# Side-chain changes in a minibinder designed against fungal 5-hydroxyisourate hydrolase

The starting design was a 64-residue minibinder that laid two helices across the strands and loops of a fungal 5-hydroxyisourate hydrolase. All structures and outcomes described here were computed, and remain plausible predictions untested by experiment.

Target sequence: MSAPARPFITCHVLETVSGRPAPDMRVTLSLLSPKRSNLSSPTTFTATTNSDGRVTAWQSTNDSGTSDLKSDEQMNWSLVFATEEFYGKGKTFWPEVELKFCTDKDERHYHVPLLLGPWSYTTYRGS

Starting design: MSEEERRSERREELVEERYERLKKEIEKEGIDDPDEYERILEVARDQLEEVIDFILELEEEARQ

Modelled complex:
């Protein structure tokens, strides 16, 4: 078996107060649309940021009808960063940060950086 | 040196130290467009300064 390919979606978290990556942050990736008709919940993947503040692999939370994306549909995704868990209770304005974005079937990869502070954040489409 | 000058000097030291770290980490993103790179650095610095100012304000209130 070959090594896993780079995920279609990657992300990176830099914490602005420390000026360093944010390691050990739980991140949830969900396919919001197209919806799977045979599931009661969206297709969801989980990961934890590594020492560089990056997600390098996702784990599916469920075995489920993930195979049927129509080739002509735009996909809408959600990334949820567990920011309160990372900073601690009462240490951030953000109980979590959710970033919604769309992807086209013609692209090979999307990168989503997060410049995270306790009371402000910035995101942009990376390369 | 006045208290205001000490606070300003500490602020500059904190901002400089943390911004240099952020810049090194942002360089690892490999942003190809030089104009986008500069805009991201500006945003990072602005975000950092806002947070440091808030933190220093809290420390001053605690010191009373």
């Amino acid at each position: 078996m070959s090594a896993p390919a780079r995920p279609f979606i990657t992300c990176h978290v830099l914490e602005t107060v420390s000026g360093r990556p944010a390691p050990d942050m739980r991140v949830t990736l969900s396919l919001l649309s197209p919806k799977r008709s045979n599931l009661s919940s969206p297709t969801t993947f989980t990961a934890t940021t590594n020492s560089d503040g990056r997600v390098t692999a996702w784990q599916s939370t469920n075995d489920s009808g993930t195979s049927d994306l129509k080739s002509d549909e735009q996909m809408n995704w959600s990334l949820v960063f567990a920011t309160e868990e990372f900073y601690g209770k009462g240490k951030t304005f953000w109980p979590e940060v959710e970033l919604k974005f769309c992807t086209d079937k013609d692209e090979r990869h999307y990168h989503v950086p997060l410049l995270l502070g306790p009371w402000s954040y910035t995101t942009y489409r990376g390369s | 040196m006045s208290e205001e000058e000490r606070r300003s000097e500490r602020r500059e030291e904190l901002v400089e130290e943390r911004y240099e770290r952020l810049k090194k980490e942002i360089e690892k993103e490999g942003i190809d467009d030089p104009d986008e790179y500069e805009r991201i650095l500006e945003v990072a610095r602005d975000q950092l300064e806002e947070v440091i100012d808030f933190i220093l304000e809290l420390e001053e209130e605690a010191r009373q």

On binder helix 1, R18 and R21 hydrogen-bonded to the target backbone at V17 and S18, while L22 and E25 covered target L14, T16, G19 and P21. Binder E29 hydrogen-bonded to target H12 and H111 and formed a salt bridge with target R54. Helix 2 ran from target Y124 to W119, with binder Q47 making hydrogen bonds midway. Each variant was compared with the parent sequence, meaning the best design at that point.

## 1. F to W at position 54

Binder F54, on helix 2, rested against target W119. With tryptophan in its place, predicted binding held steady, and the parent sequence was kept. The larger ring still met W119, apparently without profiting from its extra surface.

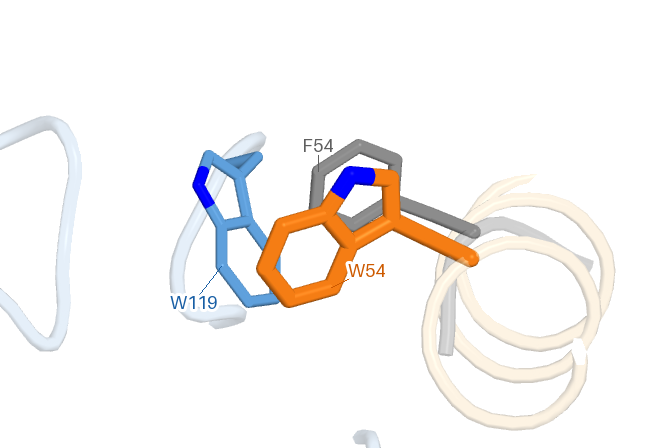
F to W at position 54 beside target W119, with the old side chain gray, the new one orange and the target blue. Only one of the repeated predictions is pictured each time, with dashes for its possible hydrogen bonds; a bond that most other predictions lack is treated as absent in the text.

## 2. R to I at position 18

Binder R18, on helix 1, touched target S18 and hydrogen-bonded to the backbone of target V17. The isoleucine variant was predicted to bind more tightly and became the parent sequence. I18 packed against target V17, while binder L22 and I26 gained contact with target L14. Nonpolar packing may have been worth more here than a hydrogen bond for which water could compete.

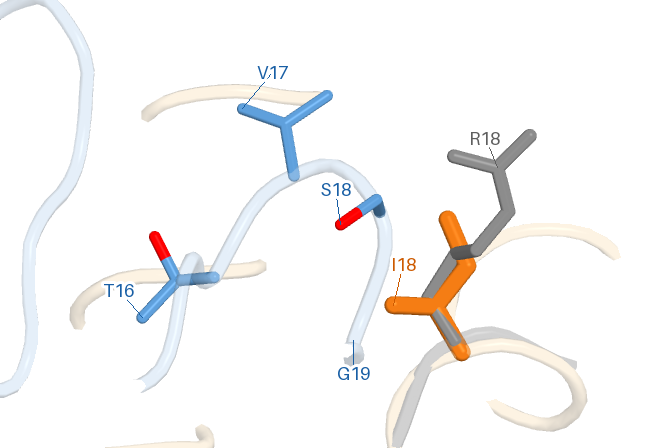
R to I at position 18, with target T16, V17, S18 and G19.

## 3. I to H at position 18

Histidine replaced the binder isoleucine lying against target V17. Modelled engagement faded sharply, and I18 stayed. The variant could not be placed reliably, leaving only the inference that a polar ring suited V17 less well than an aliphatic side chain.

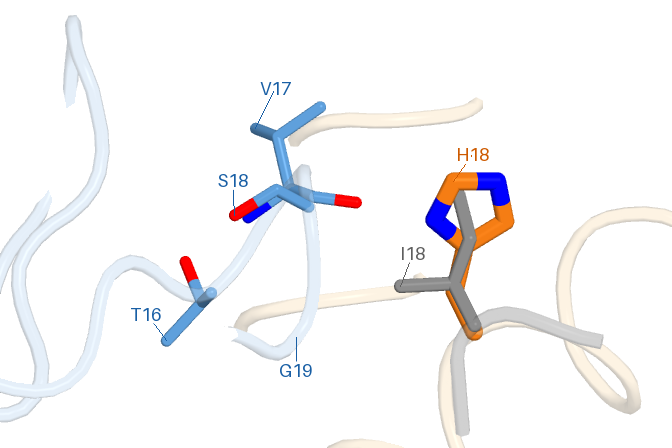
I to H at position 18, beside the target loop from T16 to G19.

## 4. L to Y at position 48

Binder L48, on helix 2, only grazed target T16. Tyrosine was expected to weaken the complex and was not retained. No dependable arrangement emerged, so crowding by the larger ring remained a conjecture.

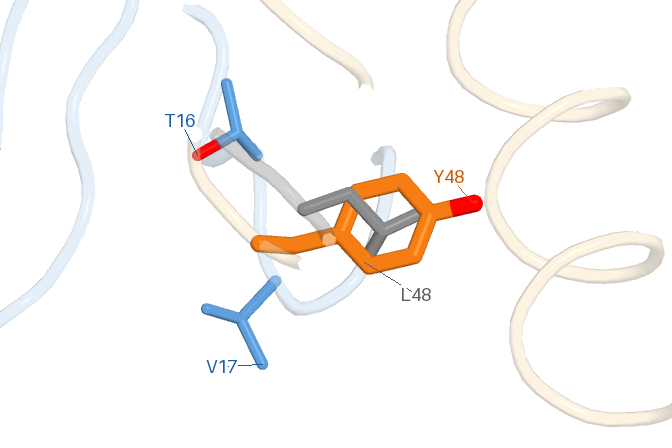
L to Y at position 48, near target T16 and V17.

## 5. F to V at position 54

Valine replaced the binder phenylalanine that leaned on target W119. The change did essentially nothing to predicted binding and was set aside. V54 still reached W119, the backbone of binder G30 gained a hydrogen bond to target S127, and binder I31 met target Y124. An aromatic ring therefore seemed dispensable at position 54.

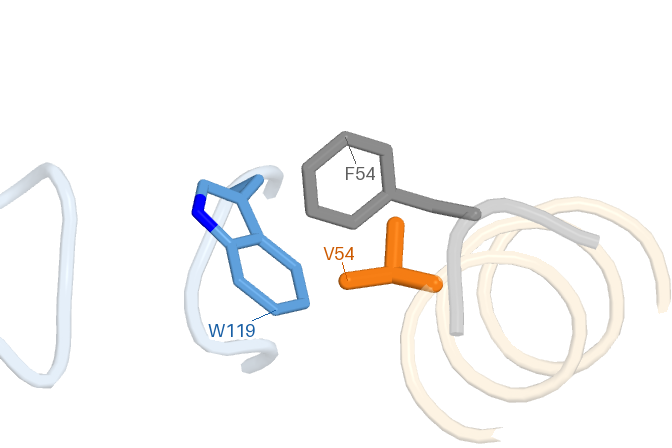
F to V at position 54, with target W119.

## 6. E to D at position 25

Binder E25, on helix 1, lay across the target strand residues L14 and P21. With aspartate in place, predicted binding fell steeply, and glutamate was kept. The binder's placement became uncertain. Because aspartate preserves the charge but is one methylene shorter, reach probably mattered.

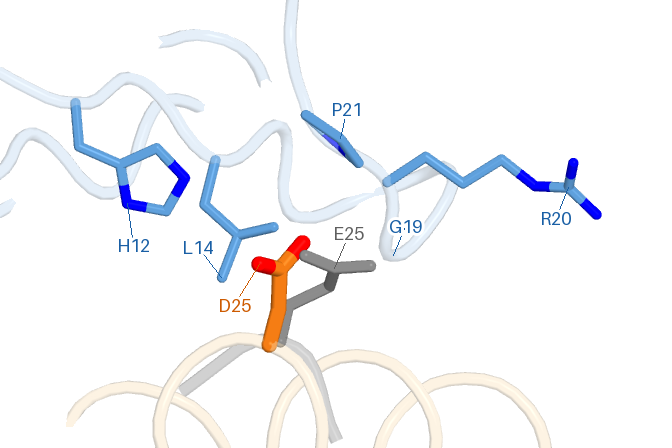
E to D at position 25, among target H12, L14, R20 and P21.

## 7. E to L at position 25, L to D at position 48 and F to L at position 54

In the parent sequence, E25 contacted target L14 and P21, L48 brushed target T16, and F54 met target W119. Predicted binding worsened greatly, and all three changes were discarded. No trustworthy complex was obtained, and the effects of removing one charge, adding another and losing a ring could not be separated.

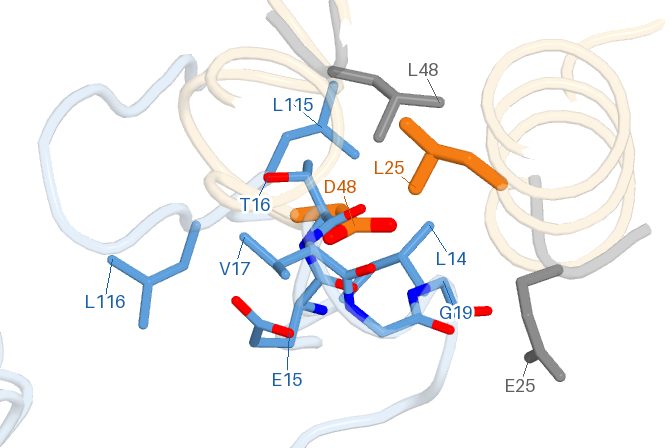
E to L at position 25 and L to D at position 48, overlaid on the earlier design's pose near target L14, T16, V17 and L115.

## 8. I to E at position 18, I to Y at position 40 and L to E at position 48

Binder I18 sat against target V17 and I40 against target Y124, while L48 skimmed target T16. The variant was predicted to bind far less tightly, and the parent sequence stood. Its position on the target was unresolved. Carboxylates at formerly nonpolar sites may have been costly, as may the bulkier tyrosine.

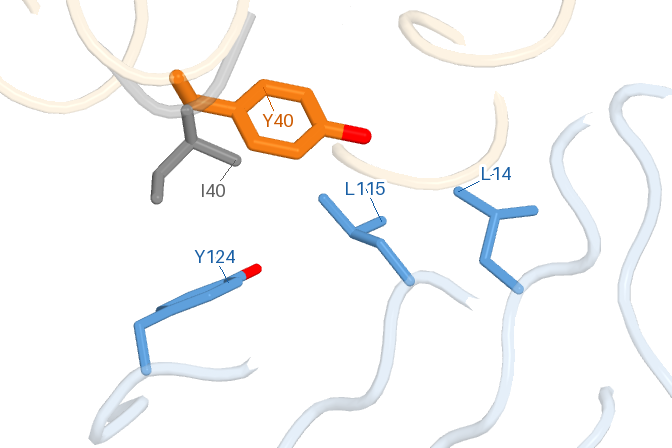
I to Y at position 40, overlaid on the earlier design's pose with target L14, L115 and Y124.

## 9. L to H at position 22, E to K at position 29 and V to A at position 51

Binder L22 covered target L14, T16 and G19, E29 engaged target H12, H111 and R54, and V51 touched target V17. Computed engagement dropped sharply, so nothing was carried forward. The complex was too uncertain to interpret. Lysine might have been repelled by target R54, although lost packing at the other positions could also have accounted for the result.

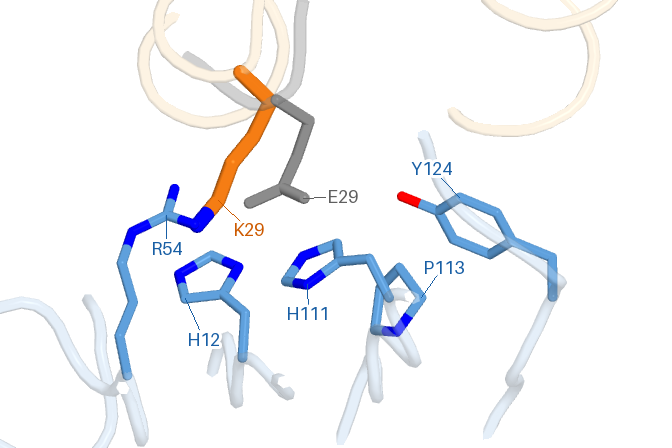
E to K at position 29, overlaid on the earlier design's pose near target H12, R54 and H111.

## 10. V to W at position 43

Binder V43, on helix 2, rested on target T122. Tryptophan was expected to weaken the complex severely, and valine stayed. No reliable placement was found, possibly because a site that accommodated valine lacked room for an indole.

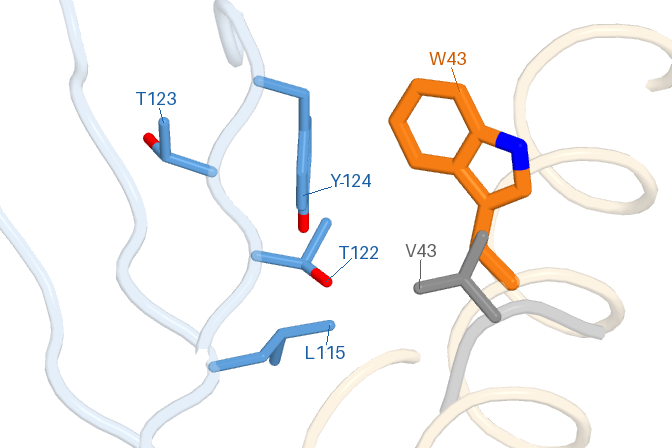
V to W at position 43, with target L115, T122, T123 and Y124.

## 11. R to Y at position 21, L to H at position 22 and E to Q at position 50

Binder R21 hydrogen-bonded to the backbone of target S18 and lay against target G19 and the like-charged R20. Binder L22 covered target L14, T16 and G19, and E50 just reached target S120. Together the changes greatly reduced predicted binding and were dropped. The variant had no well-defined pose, and any relief of charge repulsion was apparently outweighed. Histidine at position 22 was shared with variant 9 but was never tested alone.

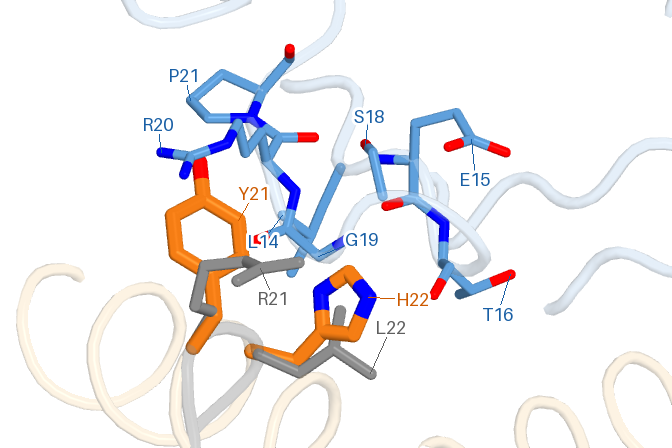
R to Y at position 21 and L to H at position 22, overlaid on the earlier design's pose near target L14, S18, G19 and R20.

## 12. K to Q at position 28, I to N at position 31 and E to D at position 36

These binder residues made only glancing contacts: K28 with target R54, the loop residue I31 with target Y124, and E36 with target Y124 and R125. With the changes in place, predicted binding fell, and the parent sequence was retained. Binder Q28 and D36 had no persistent partner on the target, and N31 grazed target S127. Such marginal contacts did not clearly explain the loss.

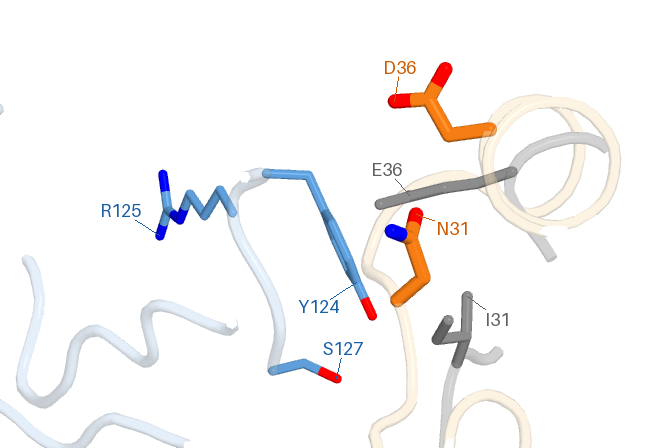
I to N at position 31 and E to D at position 36, with target Y124, R125 and S127.

## 13. F to M at position 54

Methionine replaced the binder ring that lay against target W119. Predicted binding improved, and this variant became the parent sequence. M54 kept the W119 contact, binder I55 now met target V17 and W119, and binder I31 met target Y124. Since neither tryptophan nor valine had helped, size alone seemed an unlikely cause; methionine's flexibility may have let its neighbours settle closer.

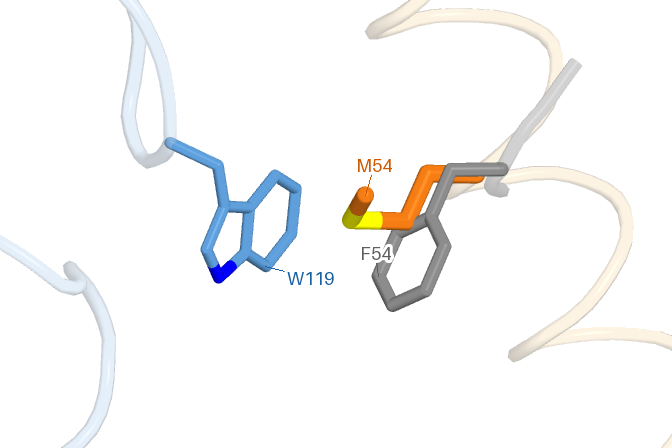
F to M at position 54, beside target W119.

## 14. I to V at position 31, Q to M at position 47 and V to G at position 51

Binder Q47 touched target T16, S120 and Y121, and hydrogen-bonded to target T122 and the backbone of L115 and S120. Binder I31 met target Y124, and V51 met target V17, P118 and W119. The variant was predicted to bind far more tightly, and all three changes entered the parent sequence.

M47 gave up the hydrogen bonds but nestled among target T16, L115, L116, S120 and Y121. Binder V31 and G51 made only light contact, and target V17 now met binder L48 instead of I55. Methionine plausibly suited this partly nonpolar site while glycine let the helix approach, but no change was tested separately.

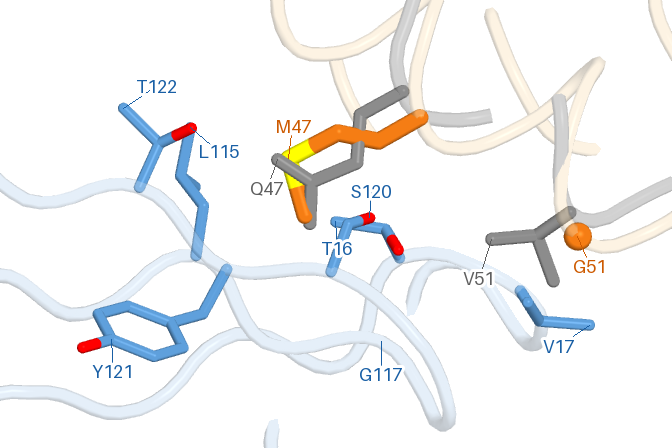
Q to M at position 47 and V to G at position 51, with target T16, V17, L115, S120 and Y121.

## 15. I to H at position 18

In the new parent sequence, I18 contacted target V17 and S18. With histidine, predicted engagement faded, though less than in variant 3, and isoleucine was kept. H18 touched target S18 and hydrogen-bonded to the V17 backbone, as arginine had. Binder I26 lost target L14, and L48 moved from target V17 to T16. Nonpolar packing on V17 again appeared preferable.

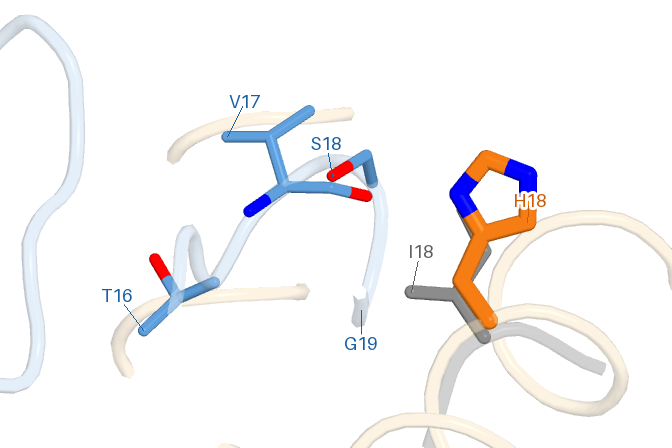
I to H at position 18, with target T16, V17, S18 and G19.

## 16. E to I at position 25

Binder E25 still spanned target L14 and P21. Isoleucine was expected to weaken the complex greatly and was not adopted. I25 kept L14 but missed P21, and binder R21 lost target G19. In the binder loop, G30 lost its hydrogen bond to target S127, while V31 and D32 gained contact with target Y124 and R125, respectively. Like aspartate, isoleucine may have lacked glutamate's reach.

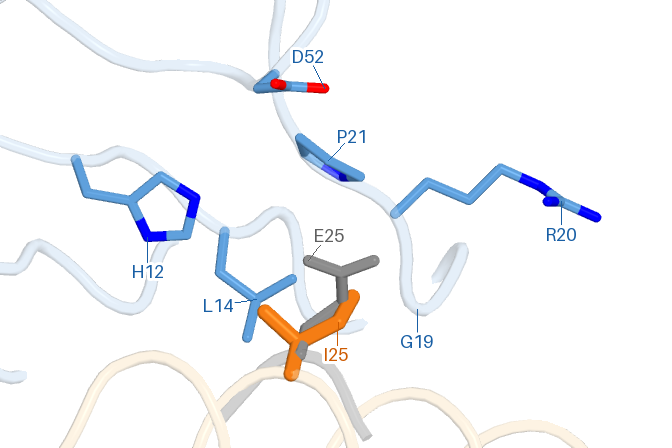
E to I at position 25, among target L14, G19, R20 and P21.

## 17. A to L at position 44

Binder A44, on helix 2, lightly touched target L115. Leucine reduced predicted binding sharply, so alanine remained. L44 found no lasting target contact. Binder I18 lost target V17, and L22 and I26 lost target L14, although binder E29, L48 and I55 gained packing on target H111, T16 and V17, respectively. The added bulk may have shifted how the helices sat.

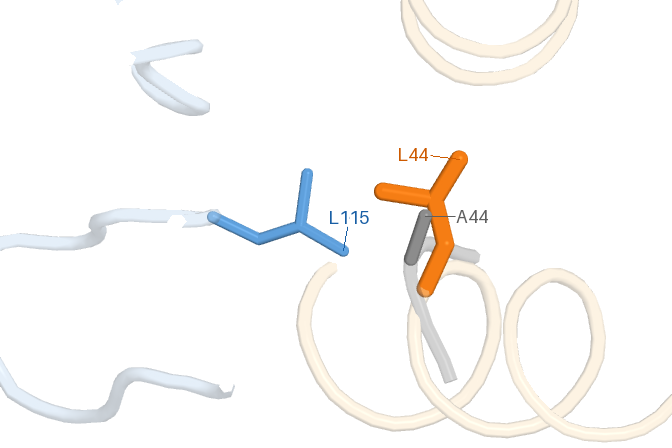
A to L at position 44, near target L115.

## 18. I to H at position 18, E to I at position 25 and I to V at position 40

Binder I18 contacted target V17 and S18, E25 target L14 and P21, and I40 target Y124. With these changes in place, predicted binding fell steeply, and the parent sequence stood. H18 again hydrogen-bonded to the target V17 backbone, I25 missed target P21, and V40 kept target Y124. The binder loop rearranged its contacts, while binder I26 lost target L14 and I55 lost target W119. The first two changes had each been unfavourable alone and probably sufficed, leaving the effect of V40 unknown.

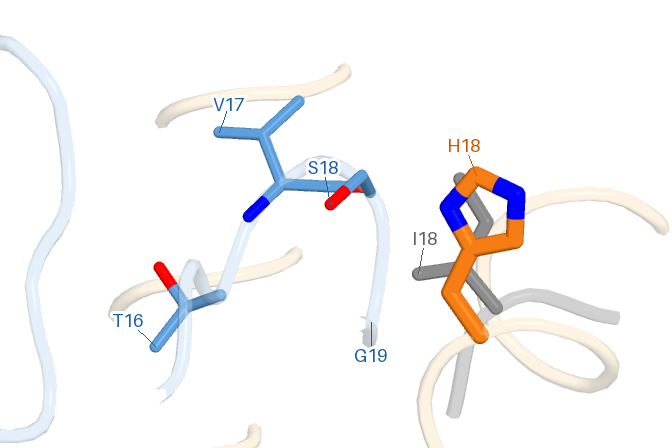
I to H at position 18, alongside target T16 through G19.

## The best design and what the predictions favoured

Variant 14 was the best overall, with a confidently modelled interface and predicted binding far better than the start. It carried R to I at position 18, I to V at position 31, Q to M at position 47, V to G at position 51 and F to M at position 54.

Final design: MSEEERRSERREELVEEIYERLKKEIEKEGVDDPDEYERILEVARDMLEEGIDMILELEEEARQ

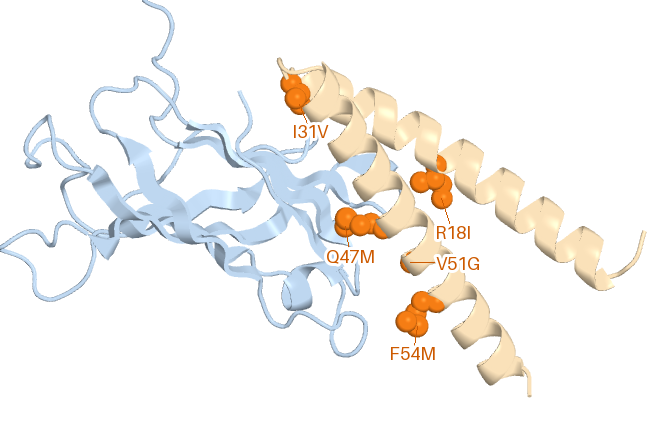
The final complex, with the target pale blue, the binder pale orange and side chains that differ from the start as orange spheres.

On binder helix 1, the predictions favoured isoleucine at position 18 against target V17, and full-length glutamate at position 25 across target L14 and P21. The best design also kept L22 and I26 on target L14, R21 at target S18, and E29 at target H12, H111 and R54, although none of these was varied alone.

On helix 2, they favoured flexible methionine at position 54, which joined binder I55 and L58 against target W119, and compact side chains at positions 43 and 44, with I40 remaining on target Y124. The largest predicted gain came from methionine at position 47, against target L115 and L116, together with glycine at 51 and valine at 31. The predictions argued against histidine at binder position 18, aspartate or isoleucine at 25, and added bulk at 43, 44 or 48.